Interviewer: Which surface of the target does this minibinder cover?

Designer: It lies across an aromatic-rich patch of strands, helices and loops on a DUF4440 domain-containing protein. All structures and binding effects here are model predictions, so experiments might show something different.

Interviewer: The target sequence is: MGESGQDETAEPAPDRGTPDADHARLTAIVDDWAAAIAANDAARIADFMADEWVIVSESGITDREVFLDYVRSGDLTHSAMEAVTPPRVRVHGETALVTARITNTAHYGGQRFDADEWTTDVFVRRDGRWRCVLSHITPAAPPAGS

The starting binder is: SVRELLRRMIKEFREAVANGDDETIARLAQEAKKLAEEQKDTKDETVKELLRELLKAIRDYKGR

Predicted structure:
Amino acid sequence: MGESGQDETAEPAPDRGTPDADHARLTAIVDDWAAAIAANDAARIADFMADEWVIVSESGITDREVFLDYVRSGDLTHSAMEAVTPPRVRVHGETALVTARITNTAHYGGQRFDADEWTTDVFVRRDGRWRCVLSHITPAAPPAGS
Amino acid sequence: SVRELLRRMIKEFREAVANGDDETIARLAQEAKKLAEEQKDTKDETVKELLRELLKAIRDYKGR
């Protein structure tokens, strides 16, 4: 009795075995997320973030809803956000680490603030989608000779 | 004075961040926003500098 109905032709399932596909997808995600932030579109920004997302900086830990509420109210806006290095992508099963140096221009309290930061975003694949669970930033050192 | 108020707010905000005092952080962020609006046309250079220092600390705390 041979019960074999095994279908080896998988659908366009997530290509877990192709680092190039994950790299391209995660690169696009980080670029699209930066564009959403520069557009100040809270709903688009939130779509990249897991519910438990936090950001860690020299100031400590900031919760997802704290950040999104400042965007929704218009209290915090960005007019630019751009990666100035290629992303460094490392995929470990259903977890990915994406690191890039990112500059941004933010506006708060009627003033403009420019930032230049090394940023690592930690993504987890859930239900076929990469969602960011943690961002960690540190101010970038000035270029040599500044 | 507004200068004294701003110096106290900066110190209080730094302490609140160091202690993880989220209620004080939120309160000071709201008060700083109101004070920045009230002082938007100030000619007092010290007030301008202290406001920028406070607002930068709050913006940096808000993260991304």

If the binder carried R52Q, would its binding get stronger?

Designer: No, it is predicted to weaken. In the binder's third helix, R52 hydrogen-bonds to the target's Q111 and R112 backbone and rests against F113. The shorter glutamine may not span that set, though this mutant has no reliable modelled placement. The start remains the running best.

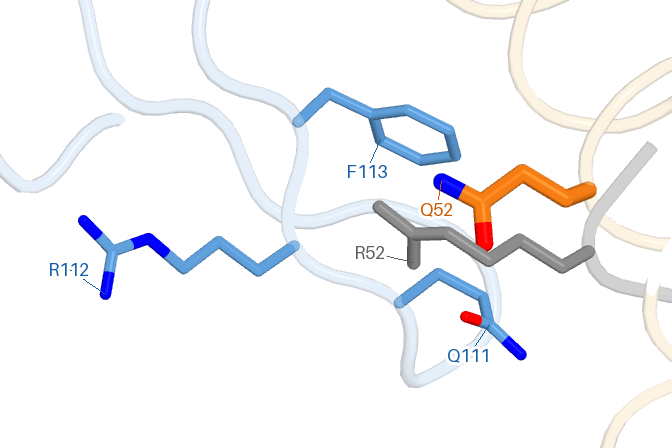
R52Q beside target Q111, R112 and F113, with the old side chain gray, the new one orange and target residues blue. Only one of the repeated predictions is pictured each time, with dashes for its possible hydrogen bonds; some don't hold up in repeat predictions, and the text doesn't count them.

Interviewer: Say whether K33L raises binding.

Designer: It does, by a large predicted margin. This second-helix position gives up a salt bridge to target D75, but leucine still touches D75 and also reaches Y108, while binder A36 settles against target G109. Nonpolar contact with the tyrosine seems worth more than the charge pair. K33L is carried forward.

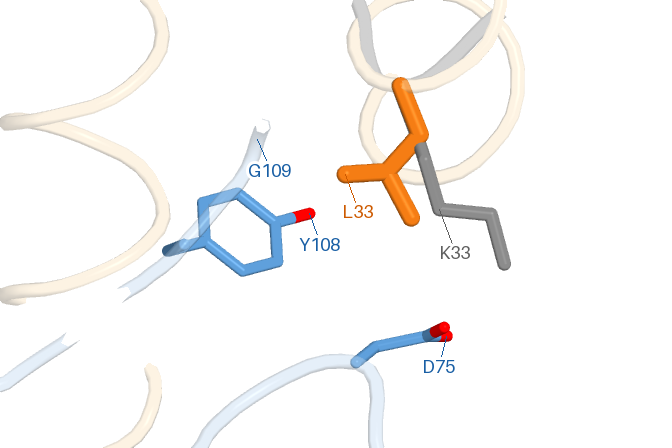
K33L with target D75, Y108 and G109.

Interviewer: Gain, loss or no change from L33N?

Designer: A large predicted loss. Asparagine is close to leucine in size but polar, so it probably makes a poor partner for the ring of target Y108. Its contacts are too uncertain to describe, and leucine stays.

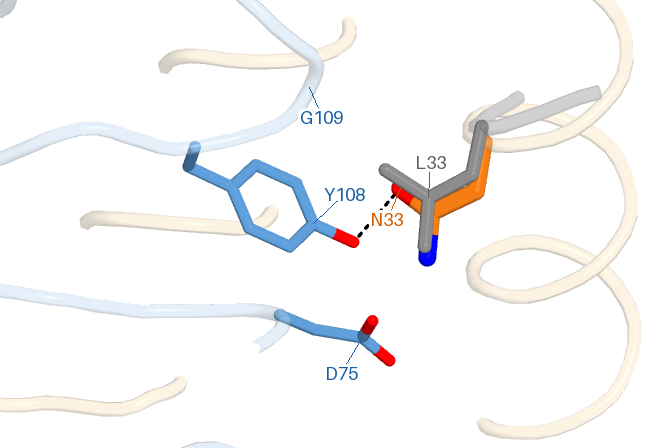
L33N with target D75, Y108 and G109.

Interviewer: Would L51H make binding stronger?

Designer: No, it is expected to weaken sharply. Binder L51, in the third helix, only grazes target Q111, and the mutant cannot be placed with confidence, so contacts don't explain this. Leucine may help hold the binder's own helices together.

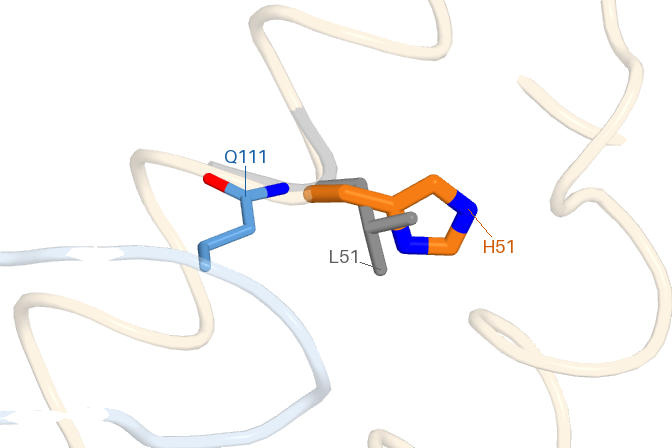
L51H laid onto the earlier design's pose, near target Q111.

Interviewer: Does R52P/R59K raise binding?

Designer: It doesn't; predicted binding falls steeply. Of the first arginine's contacts, proline keeps only packing against target Q111, and it may distort the third helix. Further along that helix, lysine still lies against target A106, Y108 and F113 and adds L76, but loses the hydrogen bonds to H78 and N104. Neither mutation can be blamed alone.

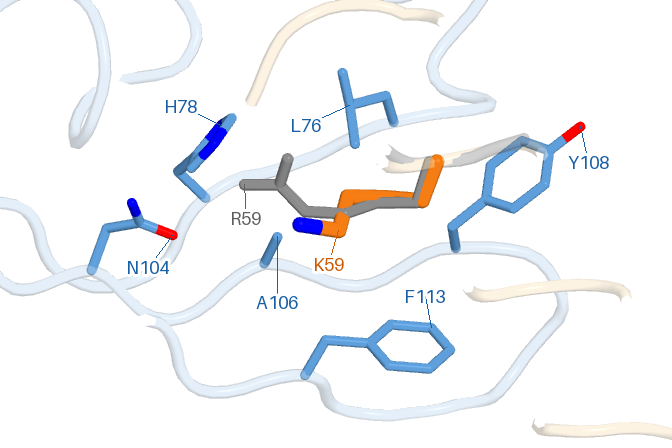
R59K with target L76, H78, N104, A106, Y108 and F113.

Interviewer: Gain, loss or no change from D22K/R64W?

Designer: A predicted gain. In the second helix, position 22 goes from no steady contact to a salt bridge with target D63. At the binder's tail, tryptophan gives up arginine's salt bridge to target D121 and hydrogen bond to S135. It keeps contact with target W33, I37, I55 and F67 and adds packing against W53, M81, S135 and I137. That largely nonpolar pocket plausibly suits a big ring, but the mutations arrive together and share the credit. Both join the running best.

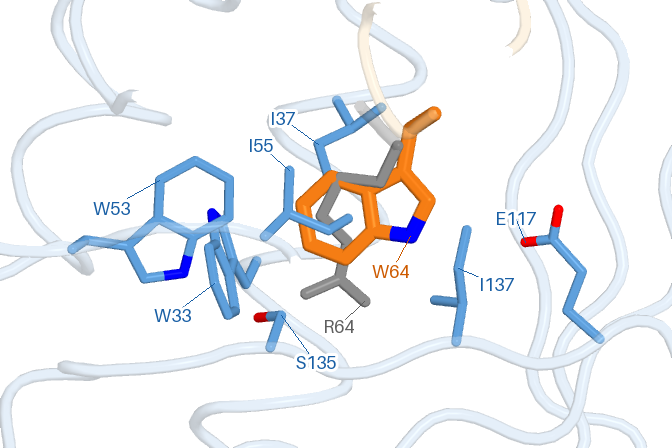
R64W with target W33, I37, W53, I55, E117, S135 and I137.

Interviewer: If the binder carried K62I, would it bind more strongly?

Designer: Yes, far more strongly in the prediction. Near the end of the third helix, lysine lies against target Y70 and L76. Isoleucine keeps both and adds F67 and Y108. These nonpolar surroundings probably favor a compact, uncharged side chain over a long, charged one. K62I is kept.

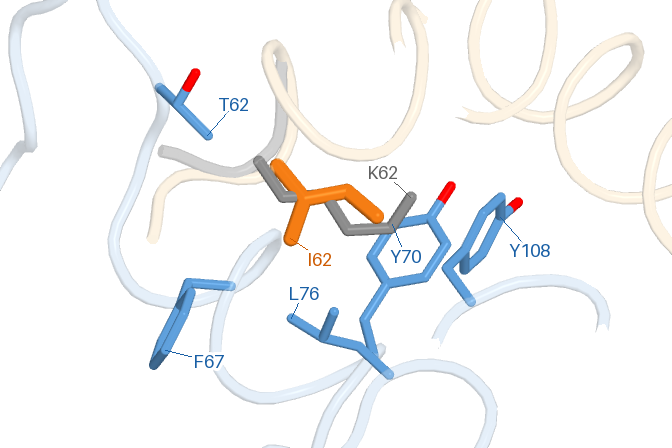
K62I with target T62, F67, Y70, L76 and Y108.

Interviewer: Say whether I58L raises binding.

Designer: It doesn't; it lowers computed binding. Either side chain touches target Y108 from the third helix, but the mutant loses the backbone hydrogen bond from binder A29 to that tyrosine, and binder V17 leaves target S59. Moving the side chain's branch point may shift how the binder sits.

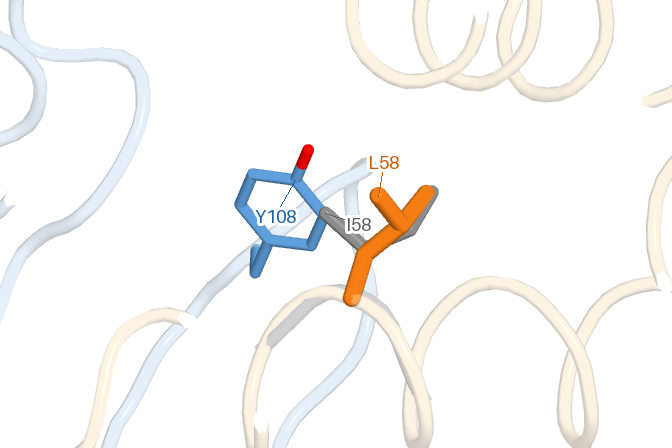
I58L with target Y108.

Interviewer: Gain, loss or no change from I62T?

Designer: Essentially no predicted change. Threonine holds on to target Y70 and L76 but loses F67 and Y108, while binder I58 picks up target Y70. This suggests that isoleucine's advantage over lysine comes less from its extra contacts than from being short, branched and uncharged, as threonine also is. Isoleucine stays.

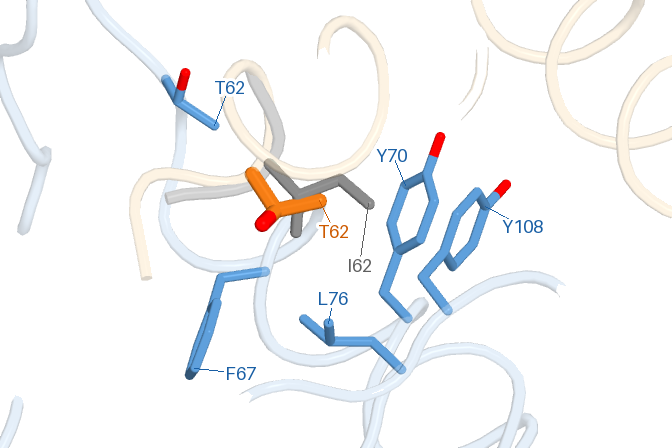
Binder I62T with target T62, F67, Y70, L76 and Y108.

Interviewer: Would L55Q strengthen binding?

Designer: No, modelled binding is much weaker. From the third helix, L55 nestles against target Y108, G109, Q111 and F113. Glutamine loses Q111, while binder A36 parts from target G109 and binder R59 from target Y108. A polar amide is probably costly to bury beside those rings.

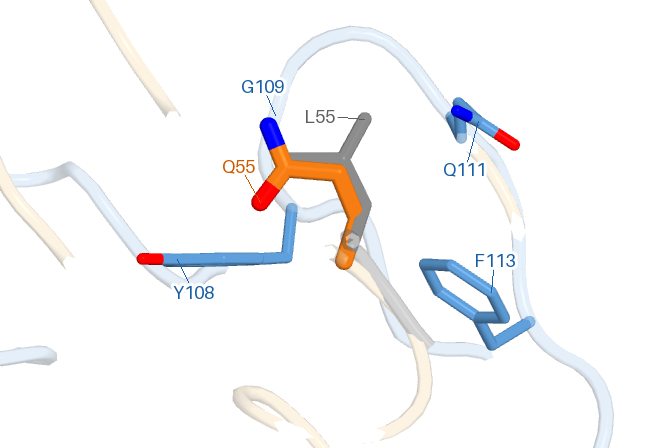
L55Q with target Y108, G109, Q111 and F113.

Interviewer: Does L33A/R59D raise binding?

Designer: It doesn't; the predicted drop is large. Alanine loses leucine's contacts with target D75 and Y108. Aspartate keeps only target F113, losing A106, Y108 and the hydrogen bond to N104. Binder A29 and A36 lose their contacts too. Both new side chains look too short for their sites, though their effects can't be separated.

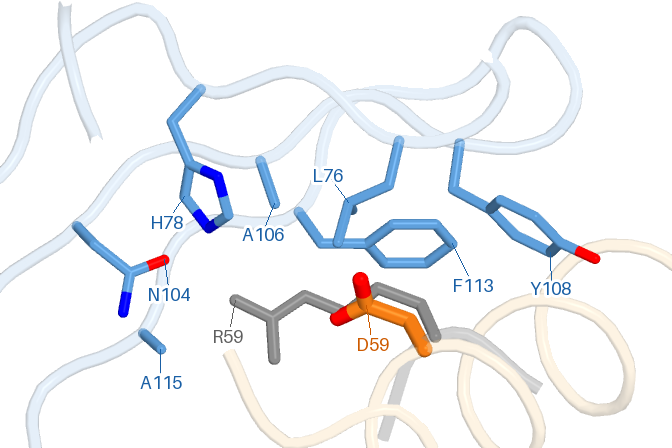
R59D with target L76, H78, N104, A106, Y108, F113 and A115.

Interviewer: Gain, loss or no change from V17N?

Designer: No real change is predicted. In the first helix, valine touches target S59, whereas asparagine hydrogen-bonds to its backbone. One modest contact seems to replace another, and the running best keeps valine.

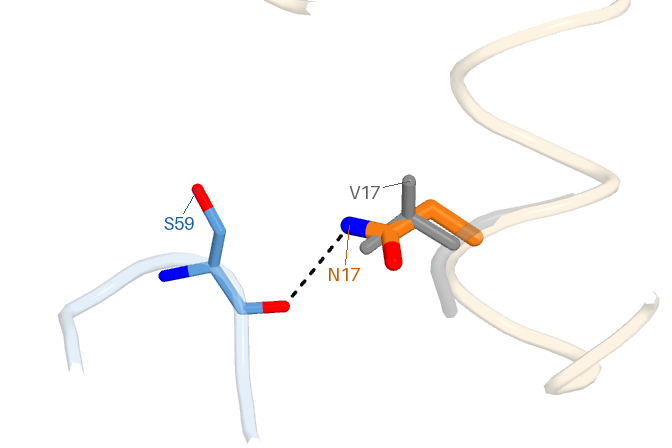
V17N with target S59.

Interviewer: If the binder carried L55W, would binding get stronger?

Designer: No, it is predicted to weaken greatly. Tryptophan touches the same target residues as leucine, but binder R52 loses its hold on target Q111, and binder A36 leaves target G109. The ring probably crowds its neighbors. Taken with L55Q, this suggests that both size and polarity matter here.

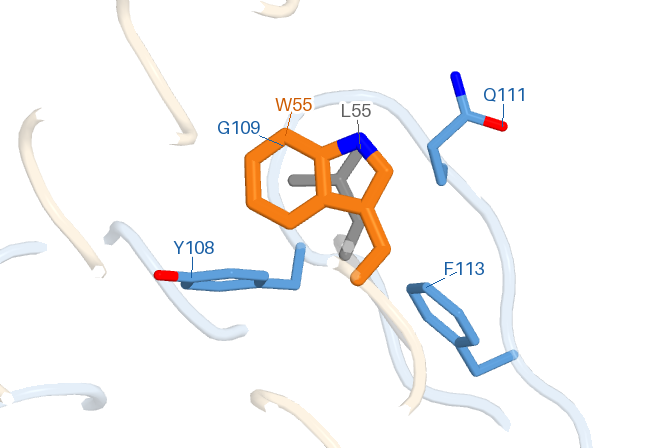
L55W with target Y108, G109, Q111 and F113.

Interviewer: Say whether Q30R raises binding.

Designer: It doesn't; computed binding is about flat. This second-helix glutamine only brushes target D75, and arginine finds no lasting partner, so a nearby acid doesn't guarantee a salt bridge. Glutamine stays.

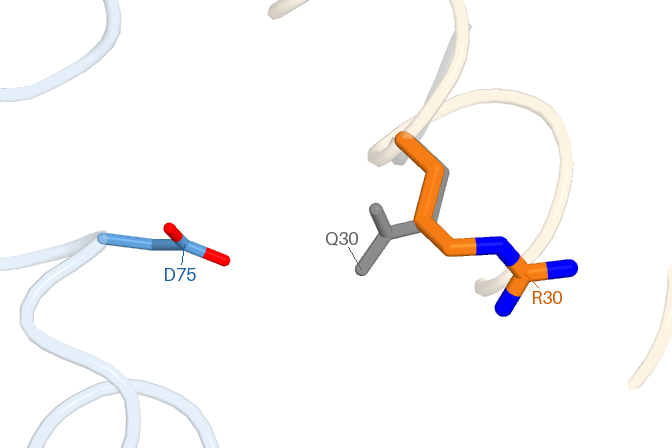
Q30R with target D75.

Interviewer: Gain, loss or no change from A29S?

Designer: About no change in the prediction. In the second helix, alanine touches target Y70, and its backbone hydrogen-bonds to Y108. Serine hydrogen-bonds to Y70 instead, while binder R59 and I62 lose contact with target Y108. The new bond may offset those losses. Alanine is retained.

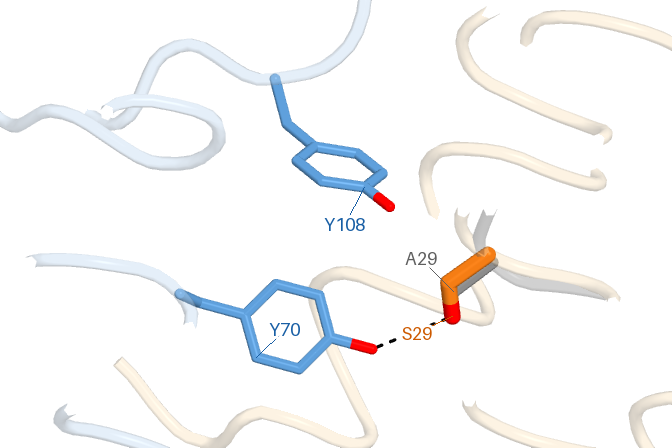
A29S with target Y70 and Y108.

Interviewer: Would K22E make binding stronger?

Designer: No, it is expected to stay about the same, even though the salt bridge to target D63 gives way to neighboring negative charges. That bridge apparently contributes little, which points to R64W as the likelier source of the earlier paired gain, without proving it. Lysine stays.

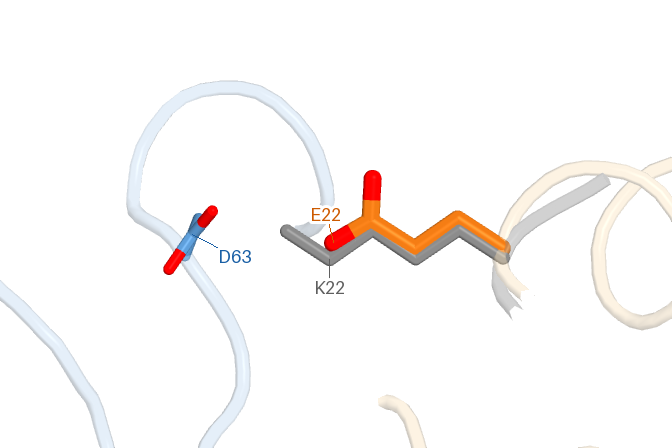
K22E with target D63.

Interviewer: Which design comes out best overall?

Designer: The one carrying D22K/K33L/K62I/R64W. It is predicted to bind far better than the start, and its interface is modelled with confidence.

Its sequence is: SVRELLRRMIKEFREAVANGDKETIARLAQEALKLAEEQKDTKDETVKELLRELLKAIRDYIGW

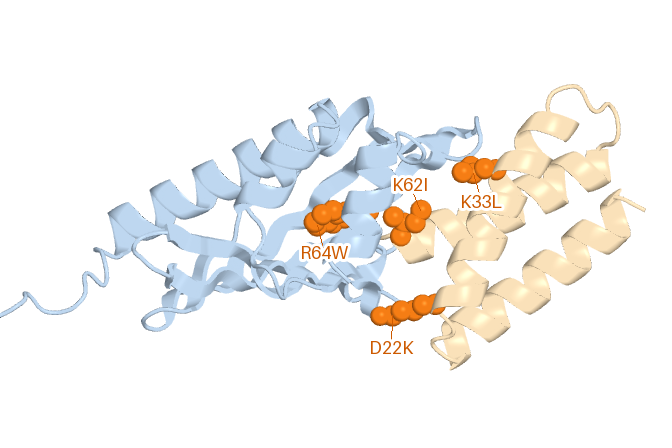
The whole final complex, with the target pale blue, the binder pale orange and side chains that differ from the start as orange spheres.

Interviewer: What does this target want from a binder?

Designer: The predictions favor closely fitted packing around target Y108 and F113, with leucine at binder positions 33 and 55 and isoleucine at 58. They favor a compact, uncharged isoleucine or threonine at binder position 62, facing target Y70 and L76, and arginine at binder position 52 for its reach and hydrogen bonds. Binder R59 and the pocket-filling W64 also look favorable, though that evidence comes from paired mutations. Binder positions 17, 22, 29 and 30 tolerate the alternatives tried.

On the binder, the predictions argue against lysine at 33 or 62, polar amides at 33 or 55, a bulky ring at 55 and shortening R52. They also favor keeping binder L51, however little of the target it touches.